# Substitutions in a minibinder against a cyclin-dependent kinase 5 activator

The starting design was a 70-residue, three-helix minibinder set against a cyclin-dependent kinase 5 activator from Pancrustacea. All structures and binding outcomes here came from computation, not from experiment.

Target sequence: MGTGTRASTSELLKCLGMFLHDRCRKLRDFQAGDAVMWLRAVDRSLLLQGWQDVAFINPANVVFVYMLVRELVDGEETKEAELQAAVLTCLYLSYSYMGNEISYPLKPFLVEDSKDKFWDRCLLIVNRLSSNMLRINAEPGFFTEIFTELKACGMNTSANAGGNLPCGAA

Starting design: QIEEIEKFLEKVLERIKKKGYSIPLSRQLKIVYSLLMDMLEDEDASEEDVKKIKELIEIVEKEFEEIRKQ

The two are predicted to dock like this:
Amino acid sequence: MGTGTRASTSELLKCLGMFLHDRCRKLRDFQAGDAVMWLRAVDRSLLLQGWQDVAFINPANVVFVYMLVRELVDGEETKEAELQAAVLTCLYLSYSYMGNEISYPLKPFLVEDSKDKFWDRCLLIVNRLSSNMLRINAEPGFFTEIFTELKACGMNTSANAGGNLPCGAA
Amino acid sequence: QIEEIEKFLEKVLERIKKKGYSIPLSRQLKIVYSLLMDMLEDEDASEEDVKKIKELIEIVEKEFEEIRKQ
């Protein structure tokens, strides 16, 4: 891979947080760093509980999470809890797909009262994005496309809204 | 919900039948398994749902065993 596809985990998480901040314009008090903290808190919880020996959150897994999040989060969210639930749903599926364990516990990812809503979001994502899940692991070009899109979200959000660089799908 | 999981599982199994096992397809089975295991632990699940969930879990576990033989 060229230099355009190199980024630290922290850099990509920042890009993901900025993507969410820019998309969720109706969330007045939401900060880009809040989303990063949500992801790291789950990762720490699973490490401490013995579900993994090393951090799950790495560059490839962040790109995978972004691939799901960009499709589920449409910017109409009016409550931060609504956004958090969507992001943690995507994270649950990312762990289930990419992680080393055969299954993962629900509780670290559940921040809402309704398990049924959580399941419905999981099923929506699985049905809509199953082909993309297969492609991102099999097609380096597709991975690079998603990676590049995510990276762009972090590079231009502070100074302009009208630049030529893409920032997320939809 | 259980019917949607069953439909997705059938799609994954059909792909395995046509193309053989692959790491991405094995990972899709893991998603199905994780959802089913978490739904089985749901205290509010009906007896009918629990029975169906267990049937689907057995199907997934059989496929994992076949993958291990590869």
């Amino acid at each position: 891979m060229g230099t355009g596809t190199r980024a630290s985990t922290s850099e990509l998480l920042k890009c993901l947080g900025m993507f969410l901040h820019d998309r969720c314009r109706k969330l007045r008090d939401f900060q880009a760093g809040d989303a990063v903290m949500w992801l790291r808190a789950v990762d720490r919880s699973l490490l401490l509980q013995g579900w993994q020996d090393v951090a799950f959150i790495n560059p490839a897994n962040v790109v995978f999470v972004y691939m799901l999040v960009r499709e589920l989060v449409d910017g109409e969210e009016t409550k931060e809890a609504e956004l958090q639930a969507a992001v943690l749903t995507c994270l649950y599926l990312s762990y289930s797909y990419m992680g080393n364990e055969i299954s993962y516990p629900l509780k670290p990812f559940l921040v809402e009262d309704s398990k049924d809503k959580f399941w419905d979001r999981c099923l929506l994502i699985v049905n809509r994005l199953s082909s993309n899940m297969l492609r991102i692991n099999a097609e380096p070009g597709f991975f690079t496309e998603i990676f590049t899109e995510l990276k762009a979200c972090g590079m231009n959000t502070s100074a302009n809204a009208g630049g030529n660089l893409p920032c997320g799908a939809a | 919900q259980i019917e949607e999981i069953e439909k997705f599982l059938e799609k994954v199994l059909e792909r395995i039948k046509k193309k053989g096992y692959s790491i991405p397809l094995s990972r899709q089975l893991k998603i199905v398994y994780s959802l089913l295991m978490d739904m089985l632990e749901d205290e509010d699940a009906s007896e009918e749902d629990v029975k169906k969930i267990k049937e689907l879990i057995e199907i997934v576990e059989k496929e994992f065993e076949e993958i291990r033989k590869q």

The binder's second helix ran from target L134, past Y97, S96 and Y92, to W119, bordering the target's G99–L106 loop. Its N-terminus and first helix lay along the target helix bearing D120, L123, V126 and S130. Each candidate was compared with the baseline, the best design up to that point.

## Y33W

Y33W ranked far lower than the starting design. The tyrosine, on the second helix, had rested against target loop residues I102 and S103, whereas the candidate could not be placed reliably. The larger indole may have fitted poorly beside the loop.

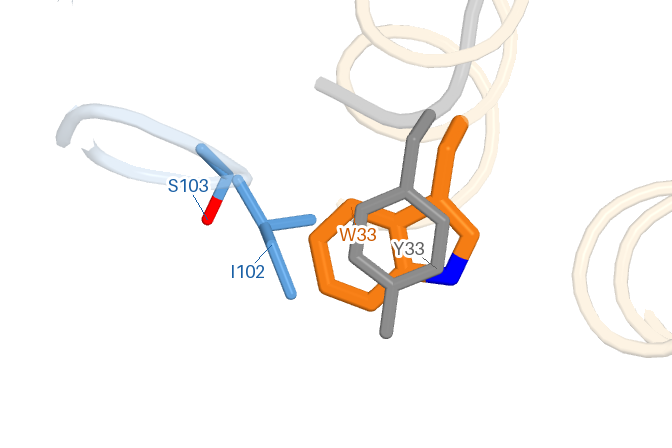
Y33W beside target I102 and S103, with the old side chain gray, the new one orange and target residues blue. Here and below, any dashes link polar atoms that lie close in one sampled model; the text follows the consensus of the predictions, so the two can differ.

## L35D

With L35D, the design was predicted to bind much more weakly. The leucine had met target Y92 and C122 from the second helix, and no dependable binding mode emerged without it. Burying a carboxylate among these largely nonpolar neighbours would probably be costly.

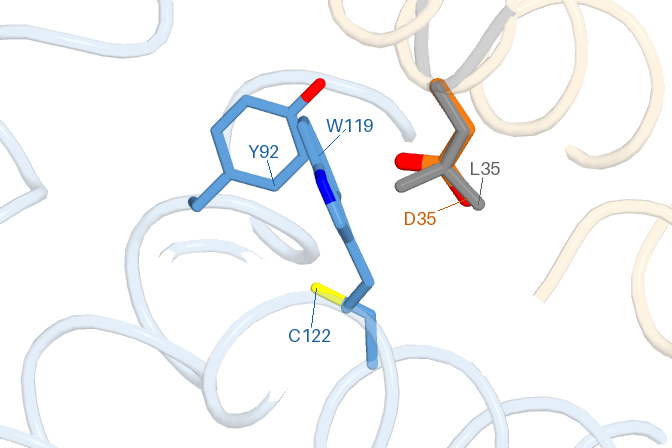
L35D laid onto the earlier design's pose, with target Y92, W119 and C122.

## D38E

The D38E candidate was far inferior by the score. Binder D38 had hydrogen-bonded to target Y92 and touched L106; with glutamate, the complex became uncertain. Because the charge was unchanged, the extra methylene may have carried the carboxylate past its partner.

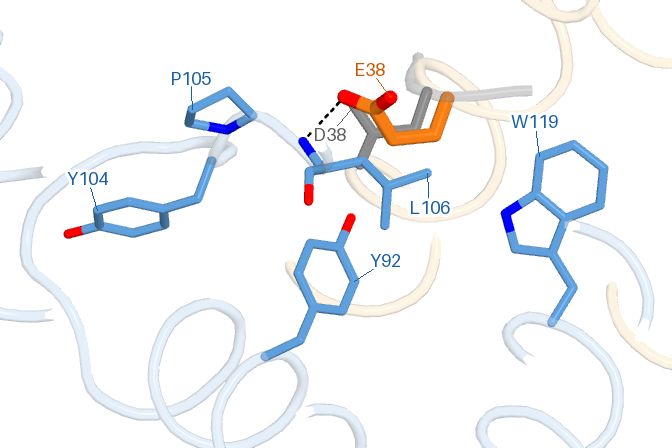
D38E among target Y92, Y104, P105, L106 and W119.

## S34F

S34F fell far lower in the ranking. The serine, midway along the second helix, had made hydrogen bonds to target Y92, S96 and the backbone of Y104. The candidate gave no trustworthy arrangement, plausibly because a phenyl ring lacks the hydroxyl and needs far more room.

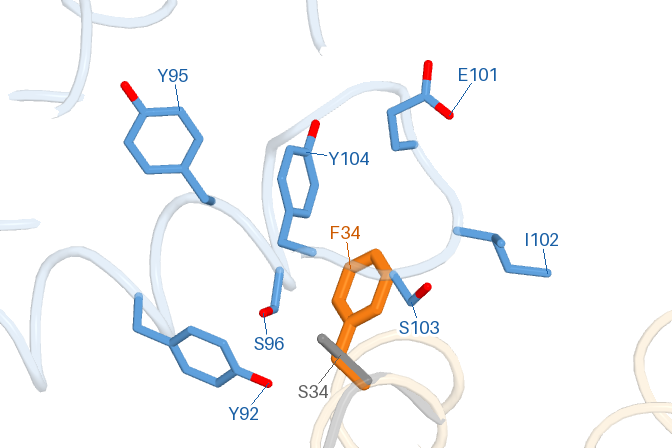
S34F superimposed on the earlier pose, near target Y92, S96 and the E101–Y104 stretch.

## R27P

Much weaker binding was predicted for R27P. The arginine had lain against target Y97 and hydrogen-bonded to N137, while the candidate's placement was unresolved. Proline offers neither that reach nor a backbone amide hydrogen, so it may also have distorted the second helix.

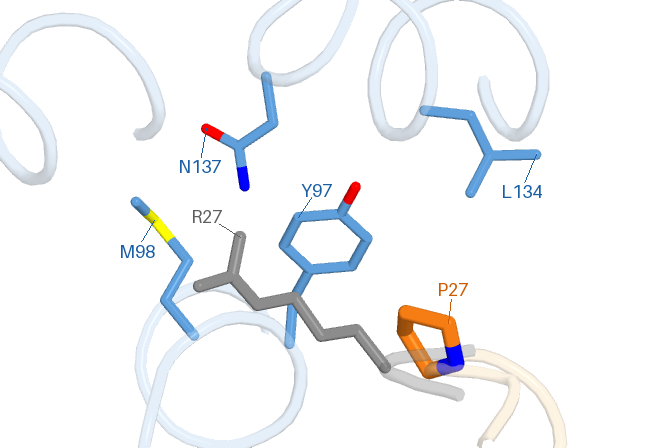
R27P near target Y97, M98, L134 and N137.

## R15H and R27Q

Together, R15H and R27Q ranked far lower and yielded no reliable complex. Binder R15, on the first helix, had only grazed target S130, S131 and L134, whereas R27 had engaged Y97 and N137. Shortening R27 was a plausible cause, but the pair did not separate the effects.

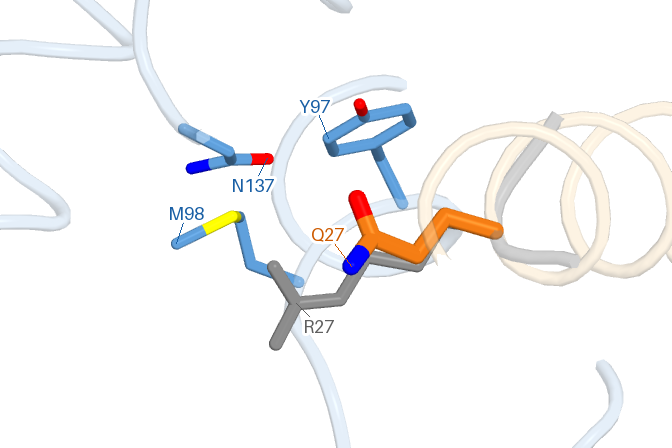
R27Q overlaid on the earlier pose, with target Y97, M98 and N137.

## M39F

By the score, M39F was greatly inferior. The methionine, late in the second helix, had leaned on target W119, and the phenylalanine candidate lacked a credible fit. A rigid ring may have been unable to follow the indole surface as a flexible chain could.

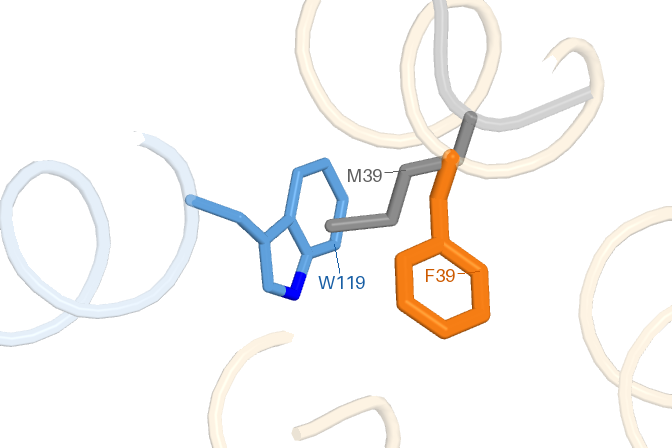
M39F next to target W119.

## I31V

I31V was predicted to bind more tightly and became the baseline. Valine kept the isoleucine's contacts with target S96 and Y97. Elsewhere, binder L25 reached target L134, binder D38 reached P105, and the backbone of binder L35 gained a hydrogen bond to Y92. Removing one methyl group may have let the second helix settle closer.

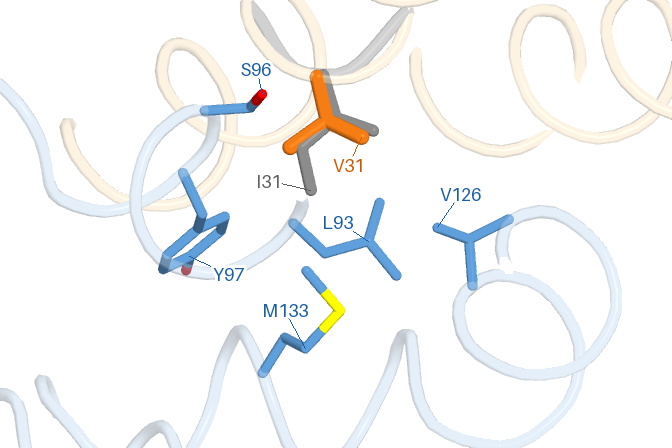
I31V amid target L93, S96, Y97, V126 and M133.

## M39I

Added to the new baseline, M39I ranked far lower. Methionine's contact with target W119 gave way to an uncertain complex. Since phenylalanine had also fared poorly, hydrophobicity alone seemed insufficient, and an unbranched, flexible chain probably mattered.

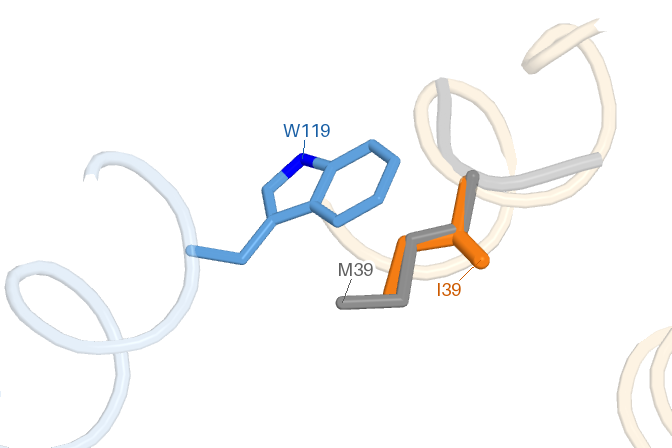
M39I beside target W119.

## R27Q and K30R

The combination of R27Q and K30R was predicted to bind far more weakly. In the baseline, binder R27 lay against target Y97, while binder K30 touched I102 and hydrogen-bonded to the backbone of G99 and E101. The candidate could not be positioned with confidence, and either substitution might have been responsible.

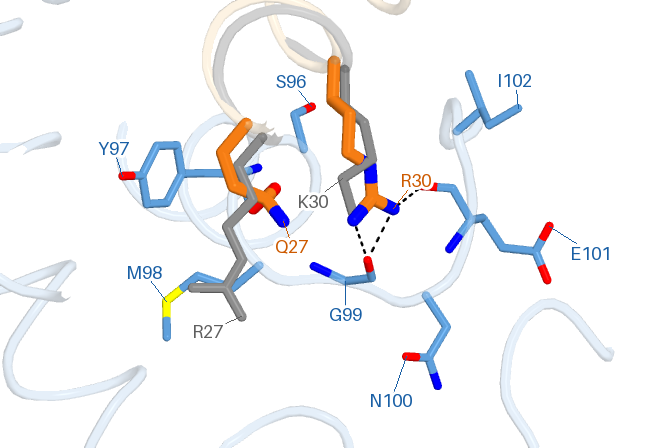
R27Q and K30R along target residues S96 to I102.

## K30R

On its own, K30R was far inferior by the score. Arginine retained the lysine's contacts and added a hydrogen bond to the backbone of target Y97, but the backbone of binder L35 lost its bond to Y92. These changes did not readily explain so large a drop, although the bulkier guanidinium may have shifted the helix.

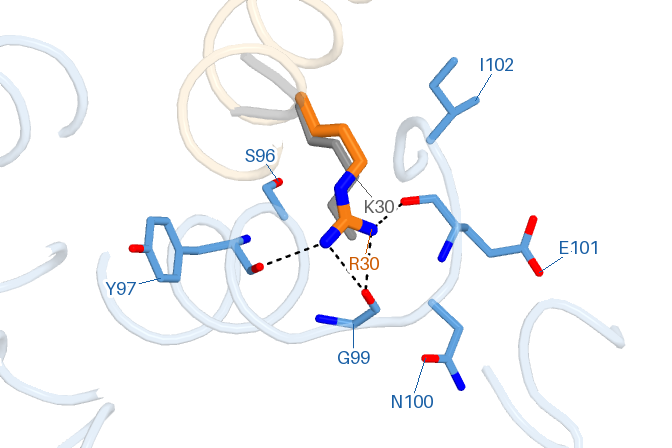
K30R with target S96, Y97 and G99 to I102.

## L35I

L35I ranked higher and was carried forward alongside I31V. Isoleucine kept the backbone hydrogen bond to target Y92 but traded leucine's packing against Y92 and C122 for contact with W119. Given the aspartate result, this site appeared to favor a nonpolar side chain, with isoleucine's branching perhaps the better match.

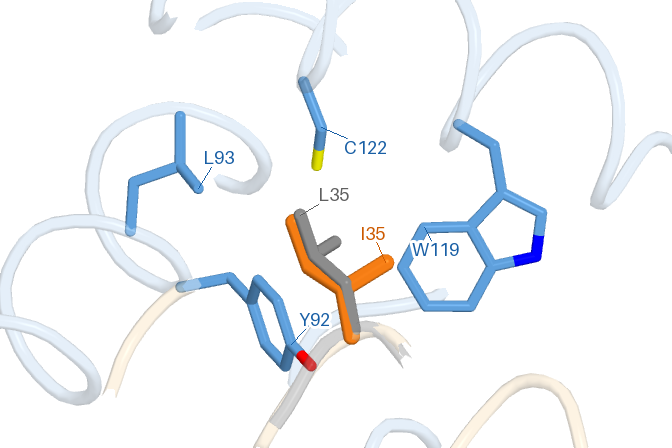
L35I among target Y92, L93, W119 and C122.

## R15W and Y33T

Pairing R15W with Y33T led to much weaker predicted binding. Binder R15 had by then formed hydrogen bonds to target S130 and S131; tryptophan lost both, touching only S130 and L134. Threonine at position 33 kept target I102 but not S103.

Binder S34 also lost bonds to target Y92, S96 and the Y104 backbone. New bonds from binder S34 and K30 to the backbones of I102 and S96, respectively, evidently did not compensate. Neither substitution could be blamed alone.

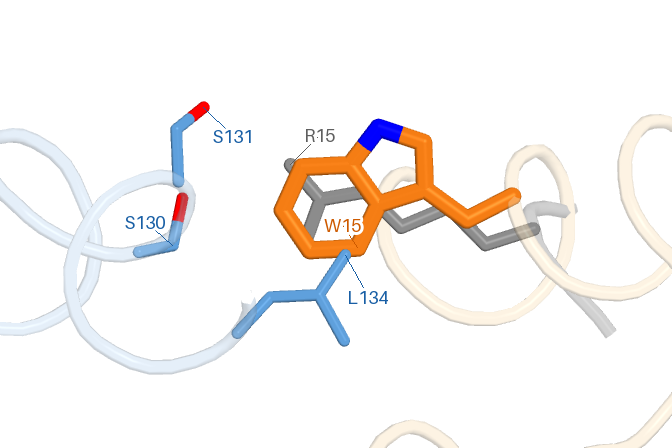
R15W near target S130, S131 and L134.

## Q1V

Q1V ranked lower than the baseline. The N-terminal glutamine had hydrogen-bonded to target D120 and the D116 backbone while touching W119 and L123. Valine kept only W119, suggesting that this position benefited from a longer, polar side chain.

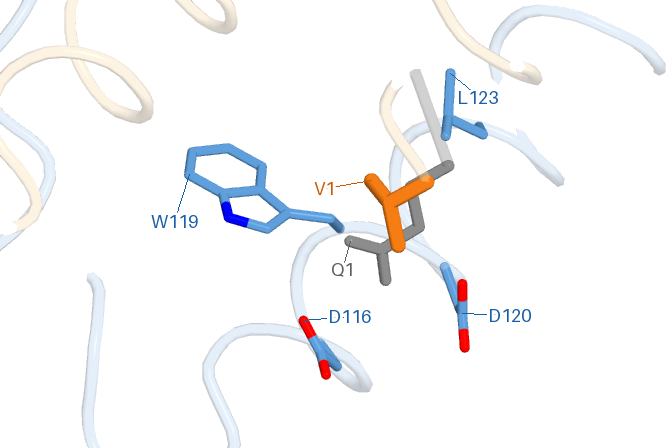
Q1V with target D116, W119, D120 and L123.

## Q1H and P24E

The candidate carrying Q1H and P24E was superior by the score, and both substitutions joined the baseline. Histidine preserved glutamine's hydrogen bonds and contacts and added packing against target D116 and D120. Glutamate, early in the second helix, kept proline's contact with target L134 and gained a hydrogen bond to Y97, while binder K30 lost touch with I102. Either substitution, or both, could have supplied the gain.

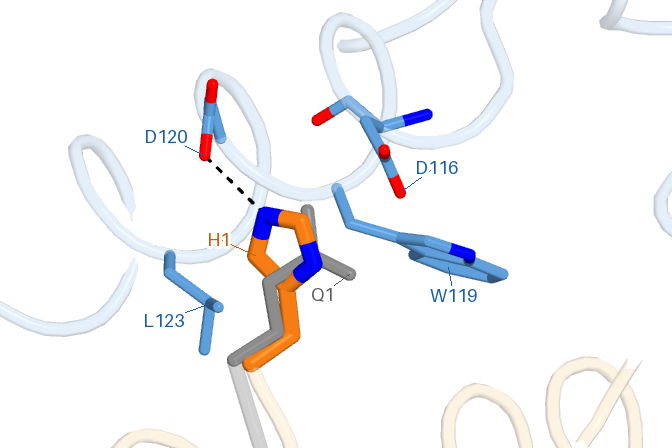
Q1H with target D116, W119, D120 and L123.

## R27A and D38V

R27A with D38V ranked far lower, and no convincing complex was found. Binder R27 had covered target Y97. Binder D38 had hydrogen-bonded to Y92 and the L106 backbone while touching P105, L106 and W119. Alanine lacks arginine's reach and valine has no polar side-chain atoms, so both losses may have contributed.

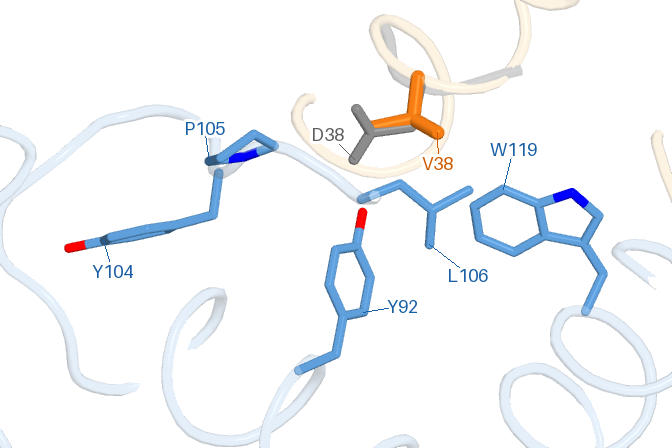
D38V placed on the earlier pose, with target Y92, Y104, P105, L106 and W119.

## R27V

Predicted binding was far weaker with R27V. The arginine's contact with target Y97 was replaced by an unresolved interface. Every candidate that replaced this residue fell sharply, consistent with a need for a long side chain across the tyrosine ring.

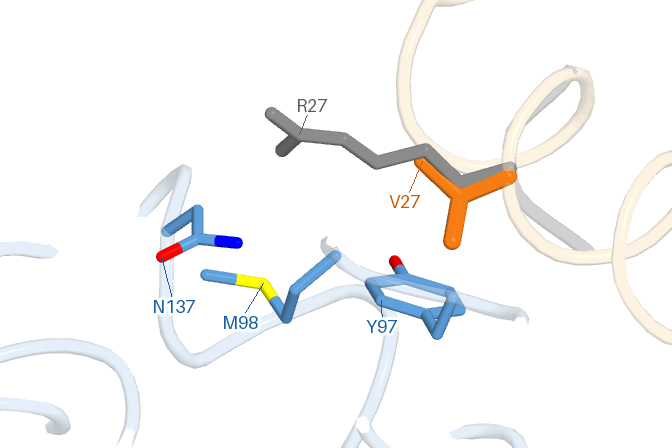
R27V laid onto the earlier pose, near target Y97, M98 and N137.

## The final design

The best design carried Q1H, P24E, I31V and L35I. It ranked far higher than the starting design, and its interface was predicted with confidence.

Final sequence: HIEEIEKFLEKVLERIKKKGYSIELSRQLKVVYSILMDMLEDEDASEEDVKKIKELIEIVEKEFEEIRKQ

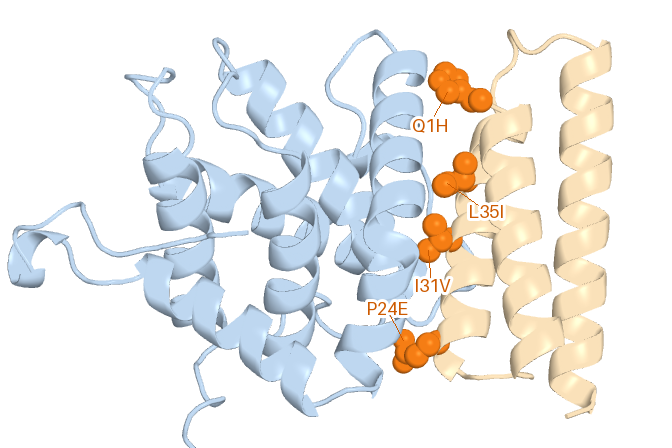
The whole final complex, with the target pale blue, the binder pale orange and side chains that differ from the start as orange spheres.

## What the predictions favor

The binder's second helix carried most of the modelled interface. The predictions favor branched nonpolar residues at its centre: valine at position 31 against target S96 and Y97, and isoleucine at 35 against W119. They also favor a flexible methionine at 39 beside W119 and a long arginine at 27 across Y97.

Along the target's loop, the preferred binder residues were lysine at 30 for backbone hydrogen bonds, tyrosine at 33 against I102 and S103, and the short, polar S34 and D38 bonding to target Y92. At the edges, position 1 suited a polar residue able to bond to target D116 and D120. Histidine there and glutamate at 24 were supported only as a pair.

The predictions argue against a negative charge at 35, extra bulk at 33 or 34, shorter residues at 27, ringed or branched residues at 39, and valine at 1. Even the charge-preserving K30R and D38E were heavily penalized, suggesting that this surface selects for side-chain length and shape as well as chemistry.